Side-chain edits at a nanobody interface with a DUF1508 protein

The surface covered by the binder combines two helical stretches, the proline-containing loops that follow them, and the amino terminus of the target, a DUF1508 domain-containing protein from Gammaproteobacteria. The binder is a nanobody (VHH). All structures and effects on binding described here are computed, not measured.

Target sequence: MASKYKLFKGTDGQYYFSLTAENGERILQSEGYLQKAGAQNGIQSCRAHSPVDWNYKQHQSLSGFWFTLTAVNGQVIGRSEMYVSAAGRDNGIAAVKRCGPFAPVEDLTPASAY

Starting nanobody: DVQLVESGGGLVQAGGSLRVSCAASGRTSNINIMGWFRQAPGKEREFVAAIRWSDGSTYYADSVKGRFTISRDSAKNTVYLQMNSLKPEDTAVYYCAALVVTIDSDTGEITADVYWGQGTQVTVSS

Predicted structure:
Amino acid sequence: MASKYKLFKGTDGQYYFSLTAENGERILQSEGYLQKAGAQNGIQSCRAHSPVDWNYKQHQSLSGFWFTLTAVNGQVIGRSEMYVSAAGRDNGIAAVKRCGPFAPVEDLTPASAY
Amino acid sequence: DVQLVESGGGLVQAGGSLRVSCAASGRTSNINIMGWFRQAPGKEREFVAAIRWSDGSTYYADSVKGRFTISRDSAKNTVYLQMNSLKPEDTAVYYCAALVVTIDSDTGEITADVYWGQGTQVTVSS
């Protein structure tokens, strides 16, 4: 499998992107955007920010480990799934750094005549 | 825009070495990261290695780590992939990629565009 950005419209009517690794695992999930262009710009931001270590914030709680990728203005570009260990979270970060800059976009949004 | 031209591919015996190059031309001042992908017949294009232009940080696929080295010559806008201990499974077309990032000075809007080369064939015989 190849790494991909998946651009899609959620059941709440908002637009999202996710990033999948080469094994098909979702390694980053965006916030919701009111317009498709917002999600497309989010992908651009993810490409630009994903190579840089200090853009990742590492989190943990009783429920597990996760990370967020943030833009330089503080906006969250996306968040990871929940991991059972810090090592899993670290591997997830490494995957986003590898895949984020170059992954092609698969546009799964509905066609719109309007 | 940015144009990428790969060179240096060829035929090599297993265990041998080969160096491929990718020269960038055009609007190269905003190159953020450059890298290599490869595609074997009947397979999807896969990541091989990348180098961040600002600080030289490198990234490798697990399958090539320890055998391949990515490097750059920023004066020539060129990236290199030194491939050592080559195996038949390394046979592929190797593609250069570049991420060009621009930030609009008035709005702060980020654009990040990916450019691809045409590829260079690497064949590793047993």

Numbering is sequential along each chain and follows no antibody scheme. At the start, the nanobody's CDR3 loop lies against target Gln44, Arg47, Ala48, Pro101 and Phe102, while CDR1 and CDR2 meet around target Pro51. In the framework, Phe37 rests on target Phe102, Phe47 on target Arg98, and Glu44 on target Met1 and Ala2. Each round is compared with the parent sequence, the best design up to that point, and edits are carried forward only where stated.

Round 1 changes CDR3 Ala112 to Leu. The alanine sits against target Gln44 and Arg47, and its backbone hydrogen-bonds to Gln44. Predicted affinity falls sharply. The variant has no reliable placement on the target, possibly because a backbone held so near the helix leaves little room for a larger side chain.

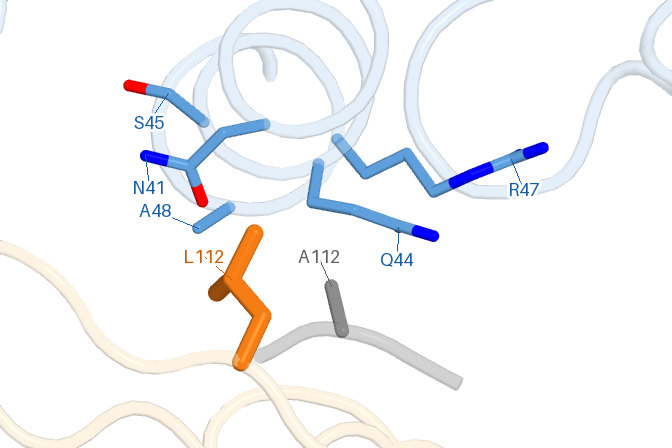
Ala112 to Leu, with the old side chain in gray, the new one in orange, and target residues including Gln44 and Arg47 in blue. Dashes in these pictures mark polar contacts in a single prediction; the text goes by what most predictions agree on, which may be fewer bonds.

Round 2 changes CDR2 Arg52 to Leu. The arginine lies on target Pro51 and Val52 and hydrogen-bonds to the Pro51 backbone. The result is a large predicted gain, and Leu52 enters the parent sequence. Leucine still touches Pro51, although the hydrogen bond and Val52 contact are gone and binder Leu99 loses target Phe102. A compact aliphatic group probably suits this nonpolar patch better than a long, charged one that is costly to remove from water.

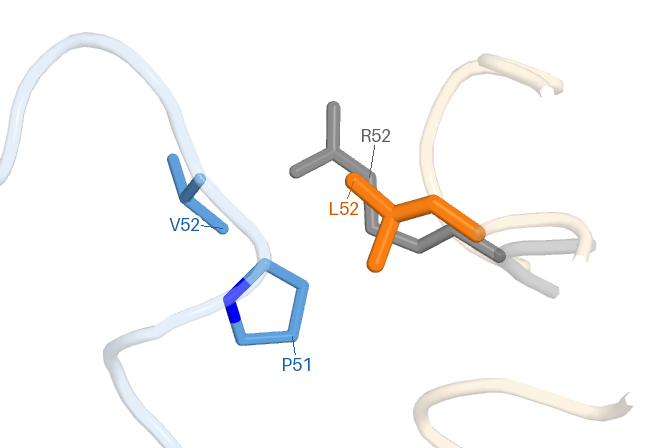
Arg52 to Leu beside target Pro51 and Val52.

Round 3 pairs Met34 to Leu with Gly35 to Val, at CDR1 positions that only graze target Phe102. A large predicted loss follows, with no dependable model of the complex. Valine may crowd the space that glycine leaves open, or leucine may disturb the nanobody's own packing; the two effects cannot be separated.

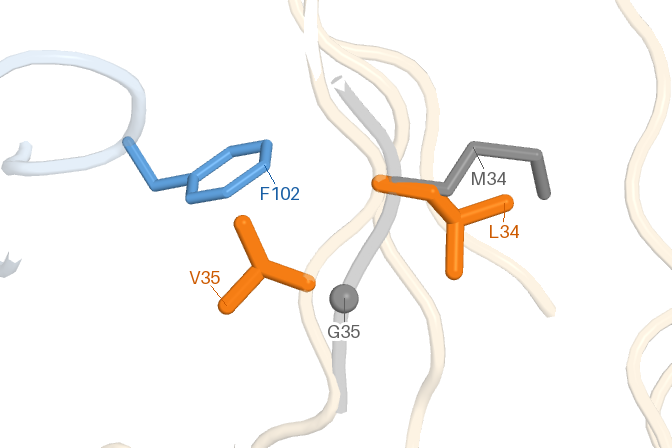
Met34 to Leu and Gly35 to Val near target Phe102, overlaid on the parent's pose.

In round 4, the CDR3 edits are Val101 to Ile and Ile110 to Phe. Val101 contacts target Ala48, and Ile110 skims target Gln44, Ser45, Ala48 and His49. Predicted affinity falls steeply, and the binding arrangement becomes uncertain. Both edits add bulk against the same helix, which may be more than it accommodates.

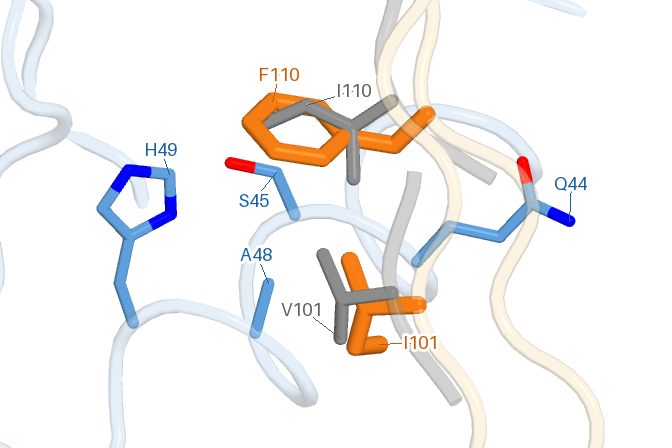
Val101 to Ile and Ile110 to Phe with target Gln44, Ser45, Ala48 and His49.

Round 5 combines Gly35 to Phe in CDR1 with Asp113 to Gln in CDR3. The old residues lightly brush target Phe102 and Gln44, respectively. The predicted loss is large, and no convincing complex emerges. A ring in place of glycine could obstruct the site for Phe102, though removing the aspartate's charge may also matter.

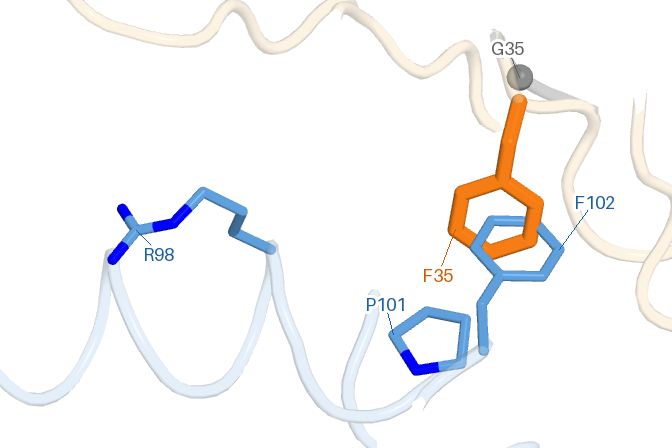
Gly35 to Phe, overlaid on the parent's pose, with target Arg98, Pro101 and Phe102.

Round 6 changes Ile110 to Leu and Val114 to Ile, both in CDR3. Ile110 makes only glancing contact with the target helix around Ala48, while Val114 rests on target Arg47 and Phe102. Predicted affinity rises, and both edits are carried forward. Leu110 settles against Gln44 and Ala48, and Ile114 keeps the valine's partners. Elsewhere, binder Leu52 gains target Val52 and binder Leu99 regains Phe102, while binder Glu44 loses target Met1. Modest aliphatic reshaping seems to improve the fit, but neither edit can be credited alone.

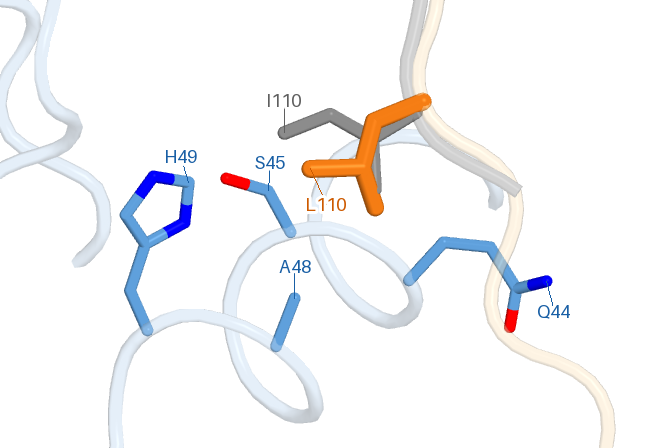
Ile110 to Leu alongside target Gln44, Ser45, Ala48 and His49.

Round 7 takes CDR1 Ile33 to Ser. The isoleucine spans target Pro51, Pro101 and Phe102. This brings a large predicted loss and leaves the nanobody's position unresolved. Small, polar serine probably cannot replace the hydrocarbon surface that bridges these rings.

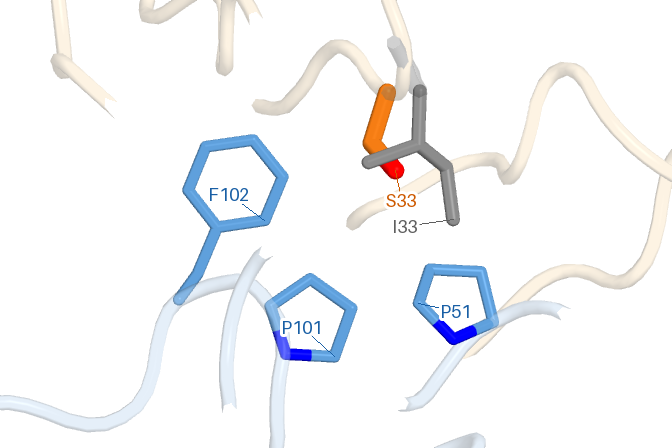
Ile33 to Ser facing target Pro51, Pro101 and Phe102.

Round 8 changes CDR3 Ala112 to Tyr, where the alanine adjoins target Gln44 and Arg47 and makes a backbone hydrogen bond to Gln44. Predicted affinity falls far below that of the parent sequence. No trustworthy complex is obtained, which, together with the leucine result, suggests a tight limit on size here.

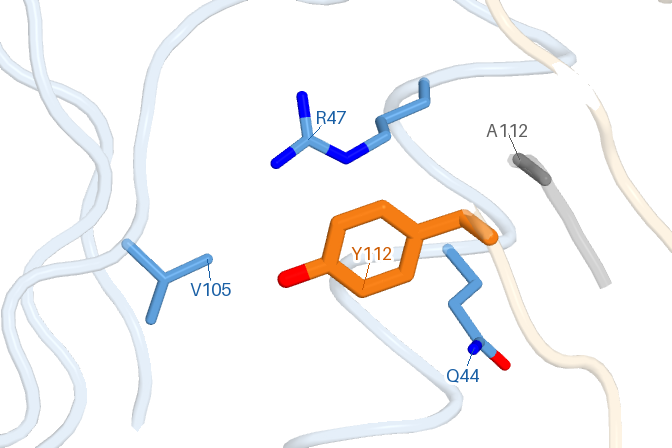
Ala112 to Tyr with target Gln44, Arg47 and Val105.

Round 9 makes two CDR3 edits, Leu99 to Tyr and Leu110 to Tyr. Leu99 touches target Arg47, Pro101 and Phe102, and Leu110 touches target Gln44 and Ala48. The pair gives a large predicted loss, with no well-defined binding mode. A rigid ring ending in a hydroxyl may fit poorly at either site or both.

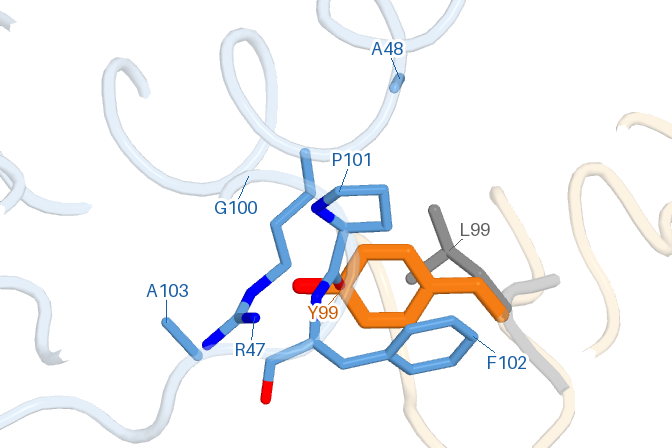
Leu99 to Tyr, overlaid on the parent's pose, near target Arg47, Pro101 and Phe102.

Round 10 joins Ile33 to Phe in CDR1 with Tyr59 to Met in CDR2. Ile33 contacts target Pro51, Pro101 and Phe102; Tyr59 leans on target Lys97 and hydrogen-bonds to the Pro51 backbone. Predicted affinity falls by a wide margin. Both new residues retain the same packing partners, although the hydrogen bond disappears. Phenylalanine may be awkwardly large among the target's rings, but the contacts do not establish which edit is responsible.

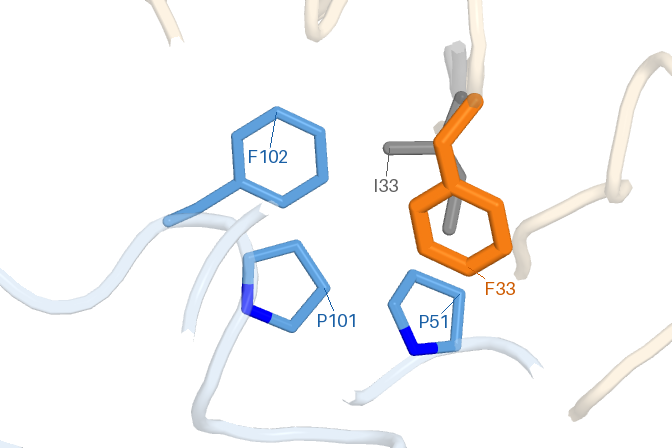
Ile33 to Phe with target Pro51, Pro101 and Phe102.

Round 11 changes CDR2 Leu52 to Phe, replacing a side chain that rests on target Pro51 and Val52. A large predicted loss results. The ring contacts target Pro51 and Lys97, and the nanobody shifts. Binder Tyr59 loses its Lys97 contact and its hydrogen bond to Pro51, and binder Glu44 loses its hydrogen bond to target Ala2. The larger residue appears to be accommodated at the expense of other parts of the interface.

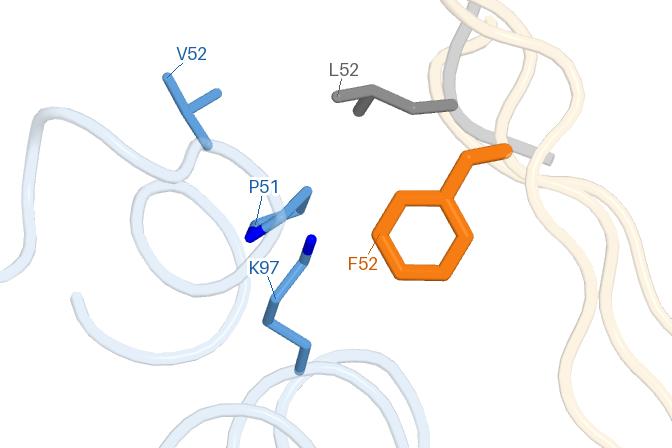
Leu52 to Phe beside target Pro51, Val52 and Lys97.

In round 12, the edit is Ala97 to Trp at the base of CDR3, where the alanine's methyl group meets target Phe102. Predicted affinity falls sharply, and the nanobody cannot be placed with confidence. The indole probably claims space that Phe102 needs.

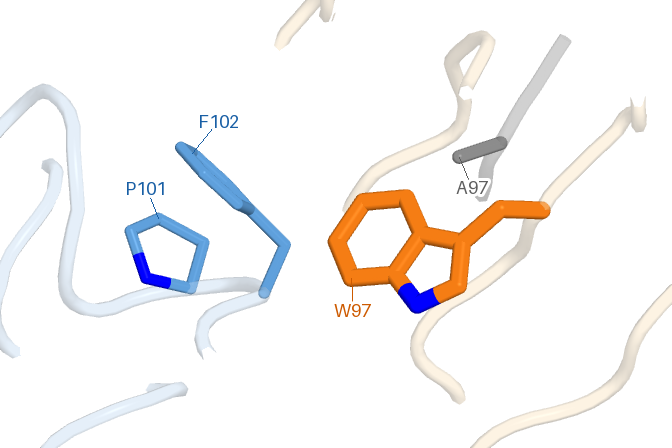
Ala97 to Trp near target Pro101 and Phe102.

Round 13 changes Leu99 to Ile and Leu110 to His in CDR3. The first leucine lies against target Arg47, Pro101 and Phe102, the second against target Gln44 and Ala48. The predicted loss is large, and the bound geometry is in doubt. Branching nearer the backbone at position 99, or a polar ring at position 110, could spoil the packing that leucine provides.

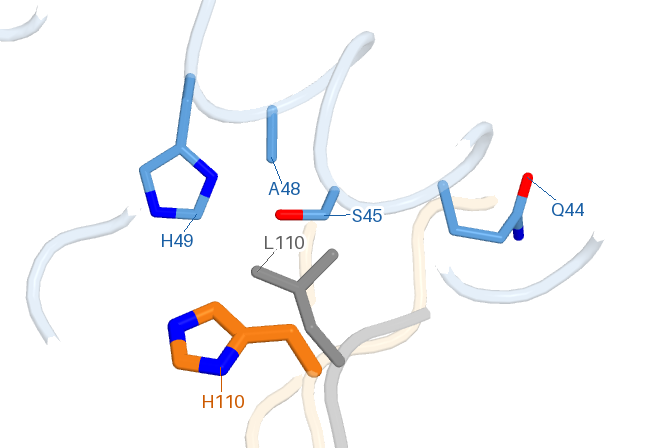
Leu110 to His, overlaid on the parent's pose, with target Gln44, Ser45, Ala48 and His49.

Round 14 takes CDR3 Ala97 to Leu, again replacing the methyl group next to target Phe102. Predicted affinity falls steeply. Leucine still touches Phe102, but binder Leu52 parts from target Val52. That small change hardly explains the size of the loss, though the tryptophan result also points to crowding.

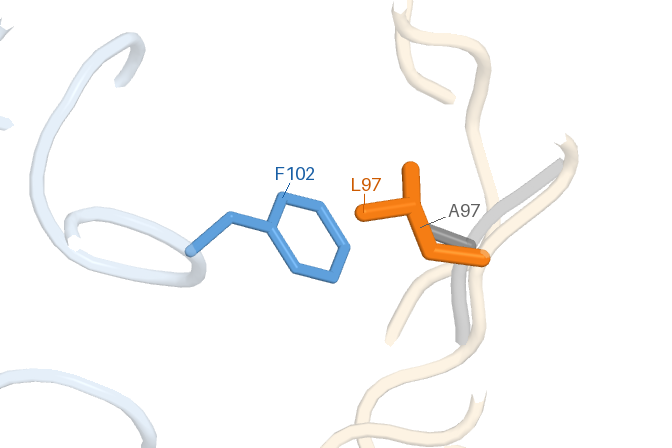
Ala97 to Leu next to target Phe102.

Round 15 changes CDR3 Glu109 to Asp, at a residue that just reaches target Asn41. Predicted affinity is essentially unchanged, and the parent sequence keeps Glu109. Aspartate makes no persistent target contact, so shortening this peripheral side chain while preserving its charge seems to matter little.

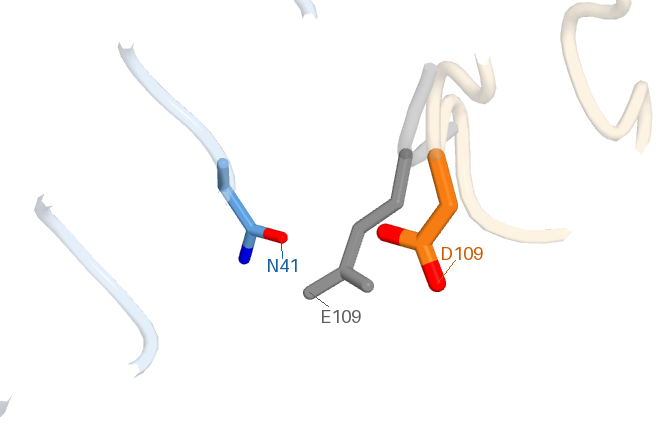
Glu109 to Asp with target Asn41.

Round 16 changes CDR2 Tyr59 to Ile. The tyrosine contacts target Lys97 and hydrogen-bonds to the backbone of target Pro51. There is a predicted gain, and Ile59 is retained. Isoleucine gives up the hydrogen bond but lies against both Lys97 and Arg98 of the target, and binder Glu44 recovers target Met1. Packing along the hydrocarbon portions of these basic side chains plausibly outweighs the lost bond.

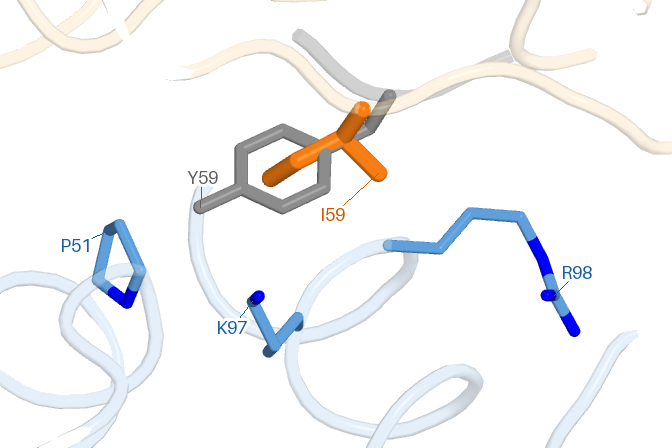
Tyr59 to Ile with target Pro51, Lys97 and Arg98.

The best design overall carries Arg52 to Leu, Tyr59 to Ile, Ile110 to Leu and Val114 to Ile. It shows a large predicted gain over the starting nanobody, and its interface is modelled with confidence.

Final nanobody: DVQLVESGGGLVQAGGSLRVSCAASGRTSNINIMGWFRQAPGKEREFVAAILWSDGSTIYADSVKGRFTISRDSAKNTVYLQMNSLKPEDTAVYYCAALVVTIDSDTGELTADIYWGQGTQVTVSS

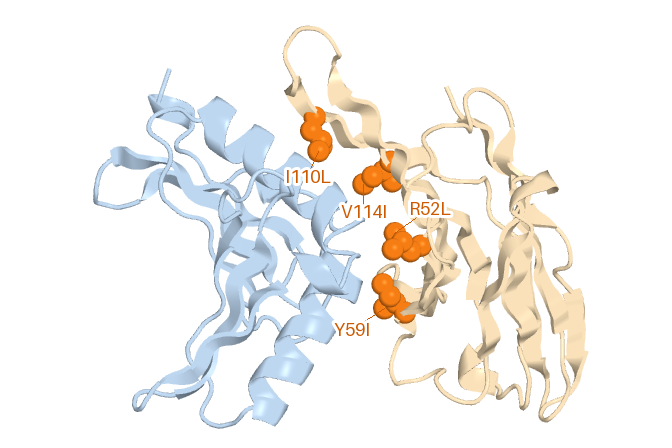
The whole final complex, with the target in pale blue, the binder in pale orange, and side chains that differ from the start as orange spheres.

Against this target, the predictions favor a closely fitted, mostly nonpolar binder surface. Binder Ile33, Phe37, Ala97, Leu99 and Ile114 surround target Phe102, with a branched hydrophobic residue preferred at position 33 and a small one at 97. Along the target helix bearing Gln44, Arg47 and Ala48, the favored combination is binder Val101, Leu110 and a small Ala112 with its backbone hydrogen bond. In CDR2, medium aliphatic residues do best, Leu52 on target Pro51 and Ile59 on target Lys97 and Arg98, even at the cost of hydrogen bonds. Framework Glu44 and Phe47 complete the interface but, like Phe37, are untested.

The predictions disfavor enlarging binder Ala97 or Ala112, placing serine at position 33, and using arginine or phenylalanine at 52. Paired edits also argue, less directly, against replacing binder Gly35 or Leu99. Every variant that introduces an aromatic ring shows a large predicted loss, so the results favor adjusting aliphatic shape over adding bulk.